# Antibody contacts on a DUF503 domain

The target is a DUF503 domain-containing protein from the Terrabacteria group, possibly represented here by a single domain.

Target sequence: MVETTVRAIVGLLSVDLFISDALTLKDRRRVVKSLLDRLANRHNVAVADLGPDRANQATLAVTTVANEESHVHRVLDAALRLIKSEPRAVCESSSIEII

The site spans helical residues from S34 to R42 and from H73 to S85, the E86–R88 loop, strand residues from V90 to I96, and loop residue D21. The binder is an antibody Fv.

Starting heavy and light chains: VH: EVQLVQSGAEVKKPGASVKVSCKASGYTFTNYNIYWVRQAPGQGLEWIGEIDPEYSSTNFNEKFKSRATLTVDTSTSTAYLELSSLRSEDTAVYYCARIFGPFYWGQGTLVTVSS VL: DIQMTQSPSSLSASVGDRVTITCKASQNIKDYLAWFQQKPGKAPKGLIYSADTLESGVPSRFSGSGSGTDFTLTISSLQPEDFATYYCQQLYSEPYTFGQGTKVEIK

The predicted pose of the binder on its target:
């Protein structure tokens, strides 16, 4: 019996944030943790805070896997829309790449 | 200075469509979502939907999903709301807004639907 | 959908009064709540975001408090320019719903 080969398509969303009113790493952590928790709870994604350890900056990574590229894009587009709705942070740049 | 400038008032008949524009200036257009809100005369605010201009990713209030279309033209930094199959209860002032604090609102566009 | 209920629907107050408006969410929205002021014939104006953070240029007599489901906007000493309708909006989960509004009128 021959198994059908399936394809996994992985997408990576990278986002650079400016956290305008963060004066401390604690202020930064509050915003970033809230975003990462909301992303992970609402979307089929894995999330990470990539640093740097500075109060007003954050680079986030968001990844998903699916069997179609269009589905990967829909999930990551929705994740980015959520990030851009965060009142305490400005999305200064973003990119989506298929790995 | 951040500004959102909307197109002028419209008068439409039932069953027609309307397309309202919202031209943004003073900031990087693709970095922020644009959302649309309406207010019928003497009534409260009703969220219609939003768009991420970078990827044209949209979400809608279910009430409008079948009749509303949100688009952008990033070359002119302009967002559009199109509402089809208009009814008299669609008579309202329509606002665009950028939702990051501080919030910025367009001046509003009155759409009147009458026979 | 998350329902937002404001109280009261309207109130009458005098210049100098302390005014309190409440907003209740049908489910936990953490601190993702904004307050807006609207005068007749004008677009809404942002006052507060993240439940308690005053927008730049908004007078310090305005303050917000609360988290979870119960939120309050307070005007510590009402001024003539504060007679308006006030709205809350949750920004936690799409669709981003508004409260029905609270009209503050001169007594």
């Amino acid at each position: 019996m021959v198994e059908t080969t399936v394809r996994a398509i992985v997408g990576l969303l990278s986002v650079d944030l400016f956290i305008s009113d963060a004066l401390t790493l604690k202020d930064r952590r509050r915003v970033v943790k809230s975003l990462l928790d909301r992303l992970a709870n609402r979307h089929n994604v894995a999330v990470a805070d990539l640093g740097p350890d500075r109060a007003n900056q954050a680079t986030l990574a968001v990844t998903t896997v699916a069997n179609e590229e269009s589905h990967v894009h829909r999930v990551l587009d929705a994740a980015l829309r959520l990030i851009k709705s965060e009142p305490r942070a400005v999305c200064e740049s973003s990119s989506i790449e298929i790995i | 200075e951040v500004q959102l400038v909307q197109s002028g008032a419209e008068v439409k008949k039932p069953g027609a469509s309307v397309k309202v524009s919202c031209k943004a200036s003073g900031y990087t257009f693709t970095n922020y979502n644009i959302y649309w809100v309406r207010q019928a005369p003497g009534q409260g605010l009703e969220w219609i939907g939003e768009i991420d201009p970078e990827y044209s990713s949209t979400n809608f209030n279910e009430k409008f999903k079948s009749r509303a279309t949100l688009t952008v033209d990033t070359s002119t930094s302009t967002a559009y709301l199109e509402l089809s199959s208009l009814r008299s209860e669609d008579t309202a002032v329509y606002y665009c807004a950028r939702i990051f604090g501080p919030f910025y609102w367009g001046q509003g566009t009155l759409v009147t639907v009458s026979s | 959908d998350i329902q937002m209920t404001q109280s009261p629907s309207s109130l009458s107050a005098s210049v100098g009064d302390r005014v309190t408006i409440t907003c209740k969410a049908s489910q936990n929205i953490k601190d993702y709540l904004a307050w807006f002021q609207q005068k007749p014939g004008k677009a809404p104006k942002g006052l507060i975001y993240s439940a308690d953070t005053l927008e730049s240029g908004v007078p310090s007599r305005f303050s917000g408090s609360g988290s979870g489901t119960d939120f309050t906007l307070t005007i510590s000493s009402l001024q003539p320019e504060d007679f308006a309708t006030y709205y809350c909006q949750q920004l936690y989960s799409e669709p981003y719903t508004f409260g029905q509004g609270t009209k503050v009128e001169i007594k």

Numbering is sequential along each chain. Binder residues are marked heavy or light, and unmarked residues belong to the target. Each trial modifies the best design so far, called the parent. All structures and binding outcomes are computational predictions, and none has been measured.

## Heavy CDR-H3, CDR-H1 and light CDR-L3

In trial 1, heavy I99R + heavy P102I + light L91F + light E94D scores far below the parent. In the parent, heavy I99 rests against S85 and light E94 forms a salt bridge with R81, while light L91 grazes R38 and heavy P102 has no consistent contact. The variant cannot be placed reliably on the target. An arginine near R81 and K84 may be repelled, but no single change can be blamed.

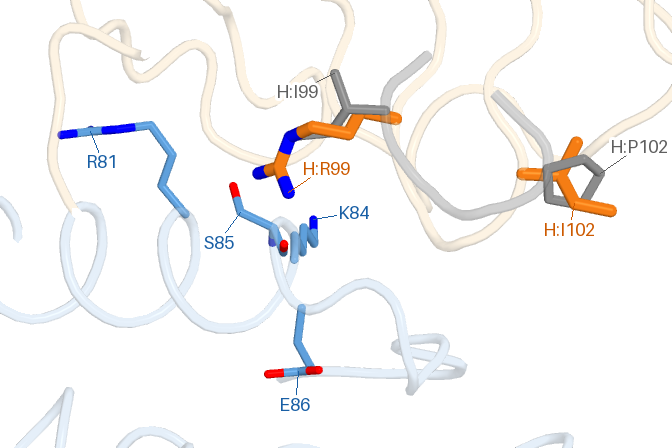
Heavy I99R and heavy P102I are overlaid on the parent's pose near R81, K84, S85 and E86, with old side chains gray, new ones orange and target residues blue. The close-ups each come from a single predicted structure, whose polar contacts are dashed; only those that persist from model to model count as bonds in the text.

Trial 2, heavy N31D + light Y96F, is predicted to weaken binding greatly. Heavy N31 hydrogen-bonds to the C91 backbone in the parent, and light Y96 just reaches S85. Both changes remove a hydrogen-bond donor, which might explain why no dependable binding mode emerges.

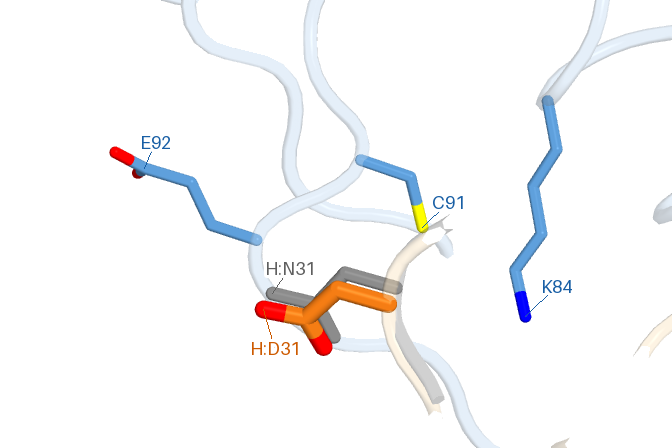
Heavy N31D is overlaid on the parent's pose near K84, C91 and E92.

Light Y92D + light S93E underperforms in silico in trial 3. Light Y92 originally lies against R38 and R42 and hydrogen-bonds to them through its backbone, with light S93 at the edge of R42. Acids might seem suited to these arginines, yet the Fv adopts another pose in which neither holds a contact. Added charge apparently does not replace the ring's packing.

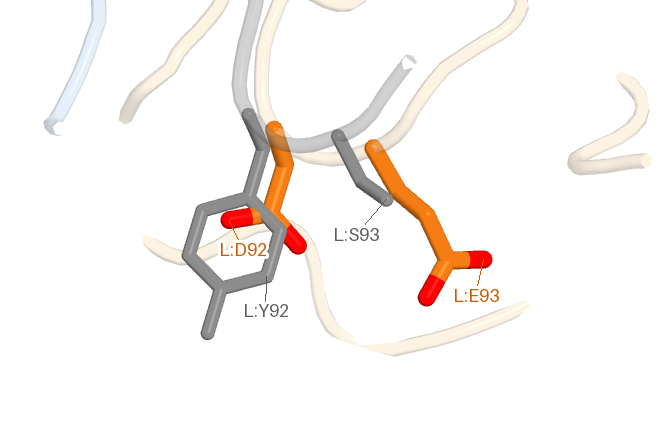
Light Y92D and light S93E are shown with the parent laid onto the new pose, with no target residue close enough to draw.

## The light framework and the target loops

In trial 4, light Y49V is expected to hurt binding severely. This framework tyrosine hydrogen-bonds to D21 and packs against P87, and with valine the model finds no convincing complex. Valine lacks the ring, reach and hydroxyl, so this isolated change suggests that at least one of them matters.

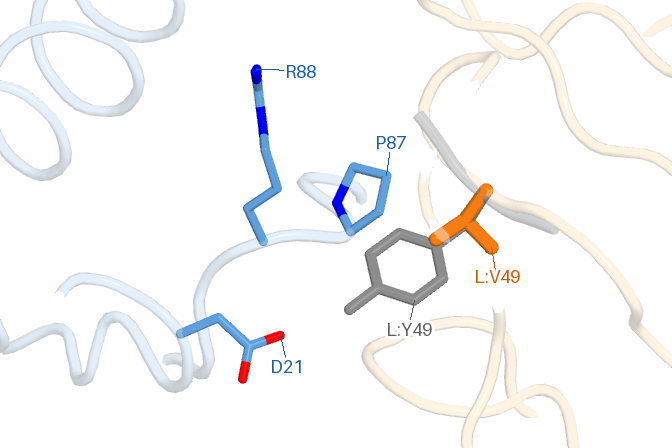
Light Y49V is overlaid on the parent's pose beside D21, P87 and R88.

## Heavy contacts with R81 and K84

Trial 5 combines heavy T30D + heavy D52R and scores far below the parent. Heavy T30 normally hydrogen-bonds to K84 through its backbone, while heavy D52 packs against that lysine and pairs with its charge. The variant's placement is uncertain. Turning a salt bridge into a meeting of positive charges is a plausible cause, though it is not tested alone.

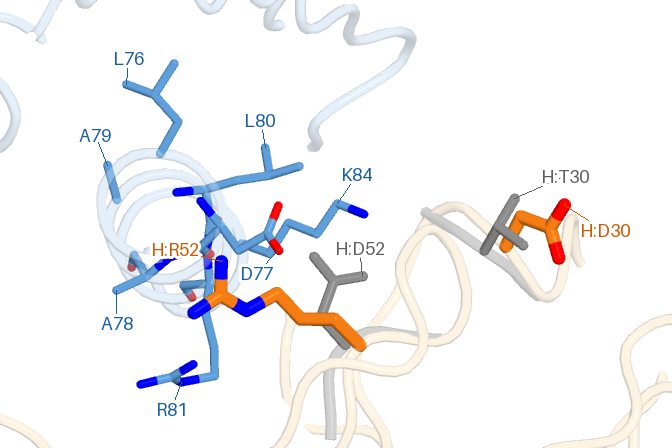
Heavy D52R and heavy T30D are overlaid on the parent's pose near D77, L80, R81 and K84.

Heavy N59R, in trial 6, is predicted to weaken binding sharply. The asparagine only brushes R81, yet its replacement leaves no reliable pose. A long, positive side chain may repel R81 or crowd the binder residues around it.

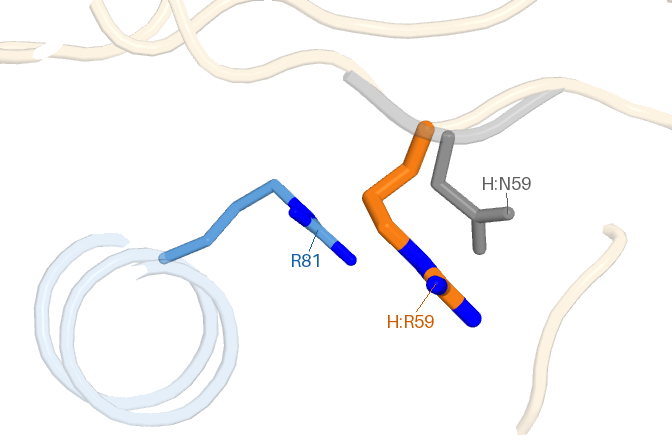
Heavy N59R is overlaid on the parent's pose next to R81.

## Light contacts with R38, R42 and R88

In trial 7, light D31T + light Y92W underperforms badly in silico. Threonine cannot reproduce the salt bridge from light D31 to R88, and tryptophan adds bulk where light Y92 fits against R38 and R42. Either could explain the lack of a well-defined complex. The starting design remains the parent.

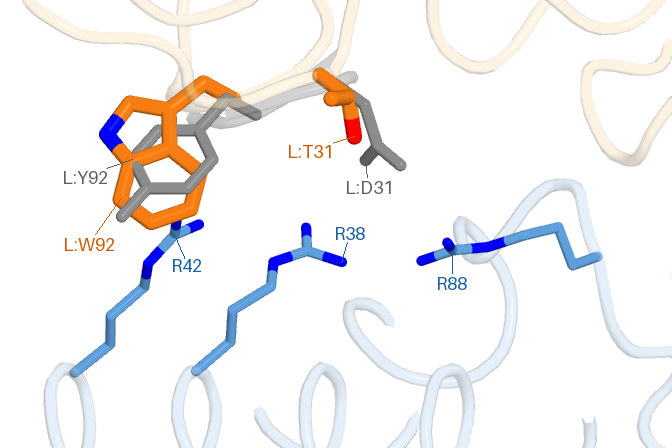
Light Y92W and light D31T are overlaid on the parent's pose near R38, R42 and R88.

## The heavy loops along D77–P87

Trial 8, heavy N31V + heavy Y55R, is predicted to strengthen binding and becomes the parent. Heavy R55 preserves the tyrosine's packing on D77, L80 and I96 and adds a salt bridge to D77. Arginine suits such a patch because its carbon chain can cover nonpolar groups while its tip meets an acid. Heavy V31 gives up the C91 hydrogen bond and only skims K84, V90 and C91. Elsewhere, light K30 gains a salt bridge to D37. The D77 pairing is an attractive explanation, but the changes are not separated.

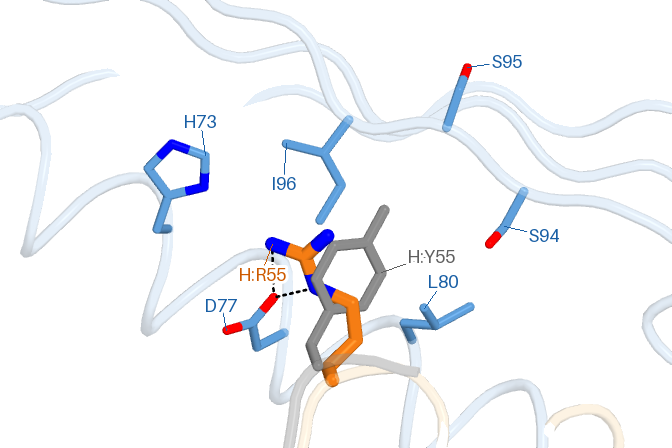
Heavy Y55R is shown among H73, D77, L80, S94 and I96.

In trial 9, heavy F100T outperforms the parent in silico and is carried forward. The phenylalanine packs on S85 in this parent, whereas threonine hydrogen-bonds to the K84 backbone. A small, polar side chain may fit the end of this helix better than a bulky ring.

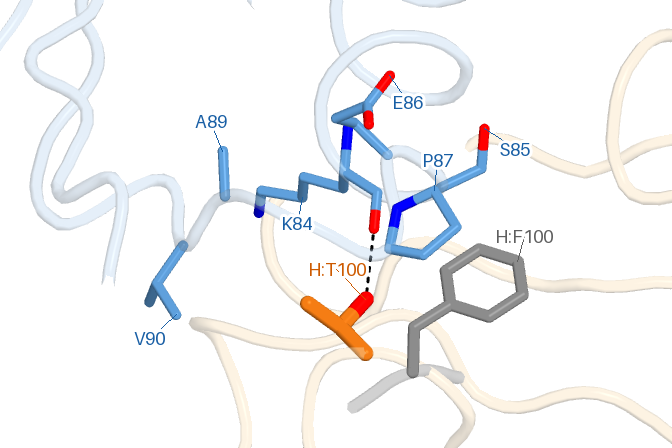
Heavy F100T is shown beside K84, S85, P87 and V90.

## CDR-L2 and the heavy loops around P87

Trial 10, heavy Y35I + heavy T58S + heavy G101A + light S50T, scores above the parent, and all four changes are kept. Light T50 extends the serine's packing on R88 to P87, plausibly through its extra methyl. Heavy position 35 has no consistent target contact before or after. Heavy S58 and heavy A101 lose their predecessors' backbone hydrogen bonds, to R81 and P87 respectively, and retain only marginal contact.

Elsewhere, light Y92 gains a hydrogen bond to N41 and light S93 settles against R42. The heavy E50 salt bridge to R81, the light D31 salt bridge to R30 and the heavy T100 hydrogen bond to K84 disappear. This mixed exchange does not identify the source of the gain.

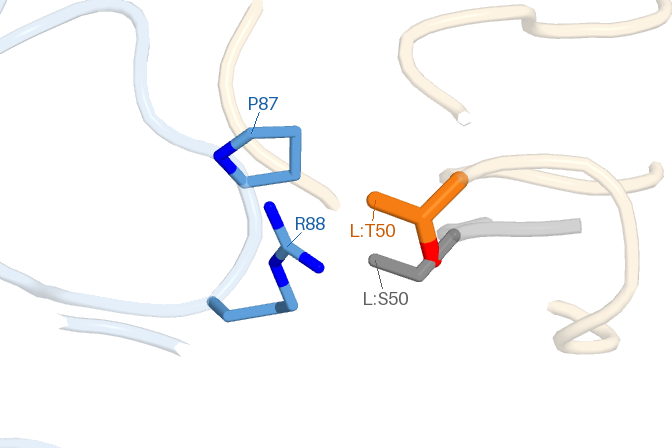
Light S50T is shown beside P87 and R88.

## CDR-H2 and CDR-L3 along the helices

In trial 11, heavy N33T + heavy R55Y + light E55Q + light E94D is expected to hurt binding substantially. The parent's heavy N33 hydrogen-bonds to the R81 backbone and packs on K84, heavy R55 engages D77 and L80, and light E94 pairs with R81. The variant binds differently in the model: heavy T33 skims D27 and R30, heavy Y55 has no stable partner, and light D94 pairs with K26. Light position 55 makes no consistent contact in either design. Altering several helix contacts together probably destabilizes the original pose.

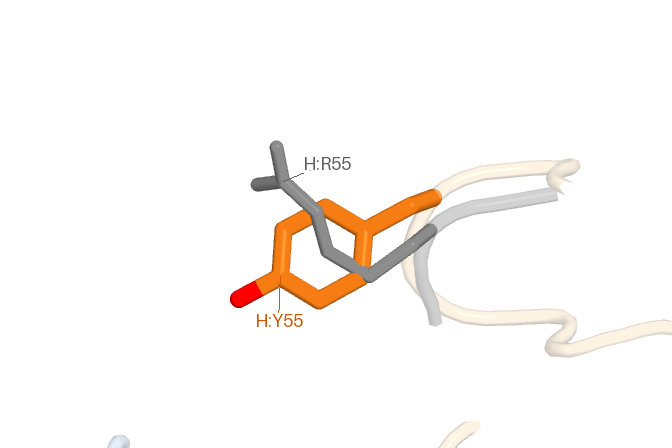
Heavy R55Y is shown with the parent laid onto the new pose, with no target residue near enough to draw.

Trial 12, heavy A101G + light T50S + light S93D + light E94D, scores about level with the parent and is not adopted. Heavy G101 grazes P87 as alanine does, while light S50 keeps R88 but loses P87. Both new aspartates form salt bridges with R42, and heavy E50 pairs with R81 in place of light E94. Light Y92 loses its N41 hydrogen bond and R42 packing, and light Y96 loses its hydrogen bond to S85. Gains and losses appear to cancel, and light E94D is evidently tolerable in this setting.

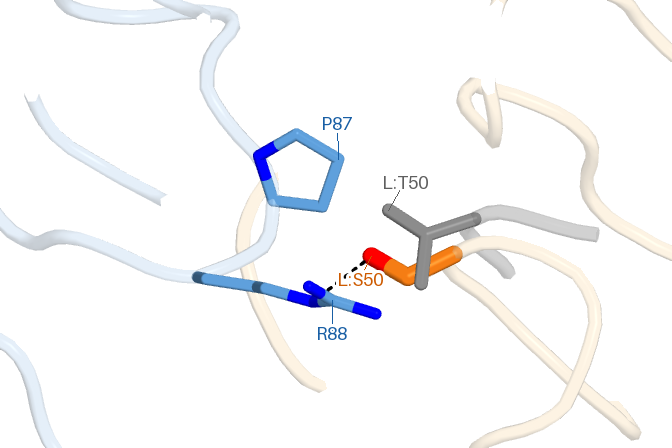
Light T50S is shown next to P87 and R88.

In trial 13, heavy D52S + heavy R55K is predicted to weaken binding markedly. Heavy S52 packs on R81, abandoning the aspartate's packing and salt bridge with K84. Heavy K55 still touches D77 but loses the salt bridge and L80, so positive charge alone does not reproduce arginine's contacts here. Hydrogen bonds appear from heavy T100 to K84, heavy A101 to P87 and light Y32 to R38, while light Y92 releases N41 and light S93 leaves R42. The new bonds seem unable to offset the lost charge pairs.

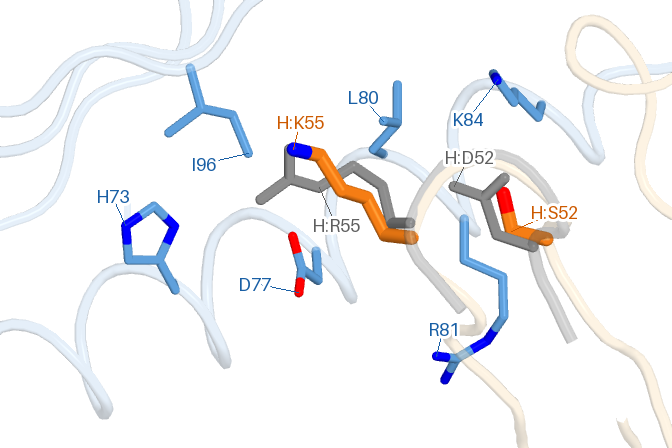
Heavy R55K and heavy D52S are shown near D77, L80, R81 and K84.

Trial 14, heavy V31N + heavy R55Y + heavy S57T + light E94D, falls far below the parent in silico. The pose shifts. Heavy N31 meets R30 and R88, away from the valine's place near K84, V90 and C91. Heavy Y55 leaves D77 and L80 and merely brushes K33, heavy T57 loses the serine's D77 packing and R81 hydrogen bond, and light D94 trades R81 for K26. The shift resembles trial 11, although both trials alter heavy R55 and light E94 alongside other residues.

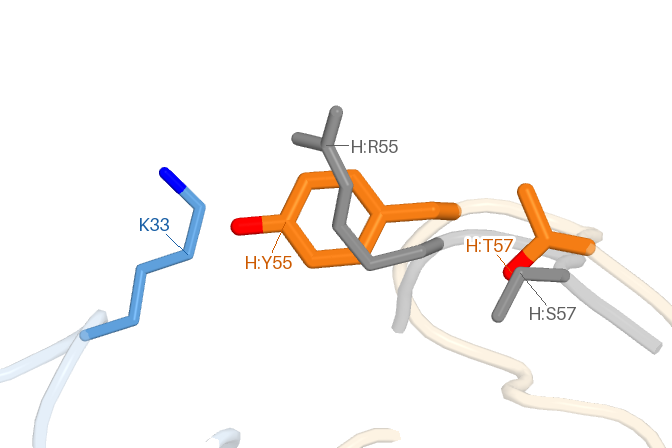
Heavy R55Y and heavy S57T are shown with the parent laid onto the new pose, near K33.

## Heavy and light contacts around S85–R88

Heavy T100P is expected to hurt binding in trial 15. Threonine packs on S85 and P87, whereas proline packs on P87 and V90. Heavy N59 gains contact with R81, heavy A101 a backbone hydrogen bond with P87, and light D31 a salt bridge with R30. However, heavy T30 and heavy N33 lose their hold on K84, and heavy N33 also releases the R81 backbone. Proline's constrained backbone may shift the heavy loops against the helix.

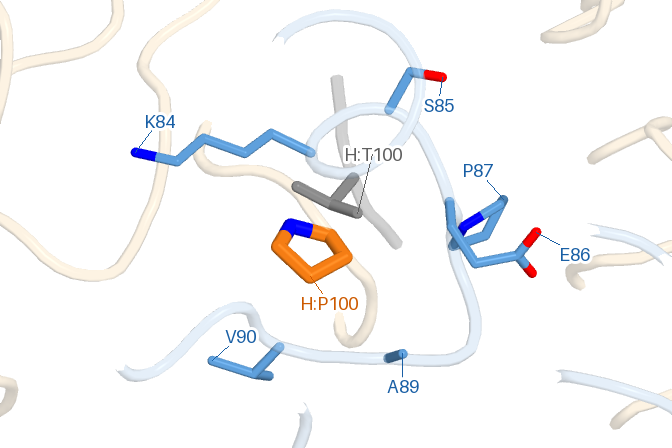
Heavy T100P is shown beside K84, S85, P87 and V90.

In trial 16, light Y96W leaves predicted binding essentially unchanged, so the parent stays. Tryptophan retains the packing on S85 without the tyrosine's hydrogen bond, and heavy D52 replaces heavy E50 in packing against R81. That hydrogen bond appears dispensable when a large ring fills the position.

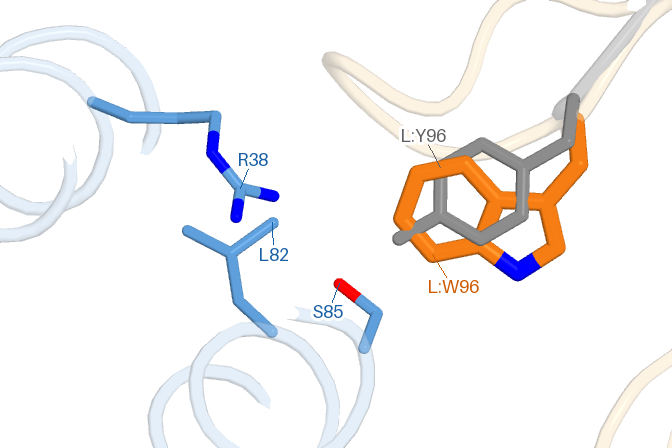
Light Y96W is shown near R38, L82 and S85.

Trial 17, heavy N33I + light Y32R, scores below the parent. Heavy I33 packs on R81 and K84 but cannot supply the asparagine's hydrogen bond. Light Y32 hydrogen-bonds to S34, E86 and R88 and packs on R38, E86 and P87. Its replacement keeps the R38 packing and forms a salt bridge with E86, but brings positive charge close to R38 and R88. Light L91 and light Y92 also lose their R38 contacts. On the heavy side, heavy E50 pairs with R81, heavy D52 packs on it, and heavy R55 hydrogen-bonds to H73. Repulsion and lost hydrogen bonds plausibly outweigh these gains.

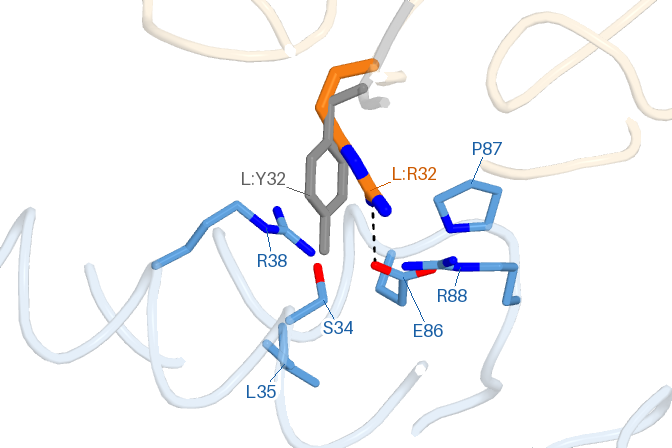
Light Y32R is shown among S34, R38, E86, P87 and R88.

## What the target favors

The best design is that of trial 10, which scores far above the start and has a confidently predicted interface. It carries heavy N31V + heavy Y35I + heavy Y55R + heavy T58S + heavy F100T + heavy G101A + light S50T.

Final heavy and light chains: VH: EVQLVQSGAEVKKPGASVKVSCKASGYTFTVYNIIWVRQAPGQGLEWIGEIDPERSSSNFNEKFKSRATLTVDTSTSTAYLELSSLRSEDTAVYYCARITAPFYWGQGTLVTVSS VL: DIQMTQSPSSLSASVGDRVTITCKASQNIKDYLAWFQQKPGKAPKGLIYTADTLESGVPSRFSGSGSGTDFTLTISSLQPEDFATYYCQQLYSEPYTFGQGTKVEIK

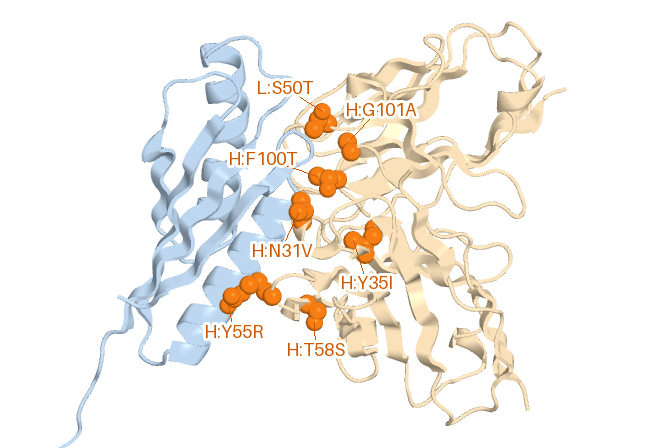
The whole final complex is shown with the target pale blue, the binder pale orange and side chains that differ from the start as orange spheres.

The predictions favor charges matched to their immediate neighbors. Acidic heavy D52 and heavy E54 meet K84, light E94 meets R81, and light D31 meets R88. Arginine at heavy 55 complements D77 while covering L80. Small polar residues complete the hold on that helix, with heavy T30 at K84 and heavy N33 and heavy S57 at R81. Single changes support threonine over phenylalanine or proline at heavy 100.

On the light chain, the models favor aromatic packing: light Y32 against R38, E86 and P87, light Y49 against P87, and light Y92 against R38 and R42. Light T50 adds compact contact with P87 and R88, and light 96 accepts tyrosine or tryptophan against S85.

The clearest changes to avoid, each predicted to be costly on its own, are valine at light 49, arginine at heavy 59 and proline at heavy 100. Combined trials also caution against arginine near the target's basic residues, as at heavy 52, heavy 99 or light 32, and against replacing heavy R55 or light Y92. Extra salt bridges bring no predicted advantage in the trials where they come at the expense of established packing and hydrogen bonds.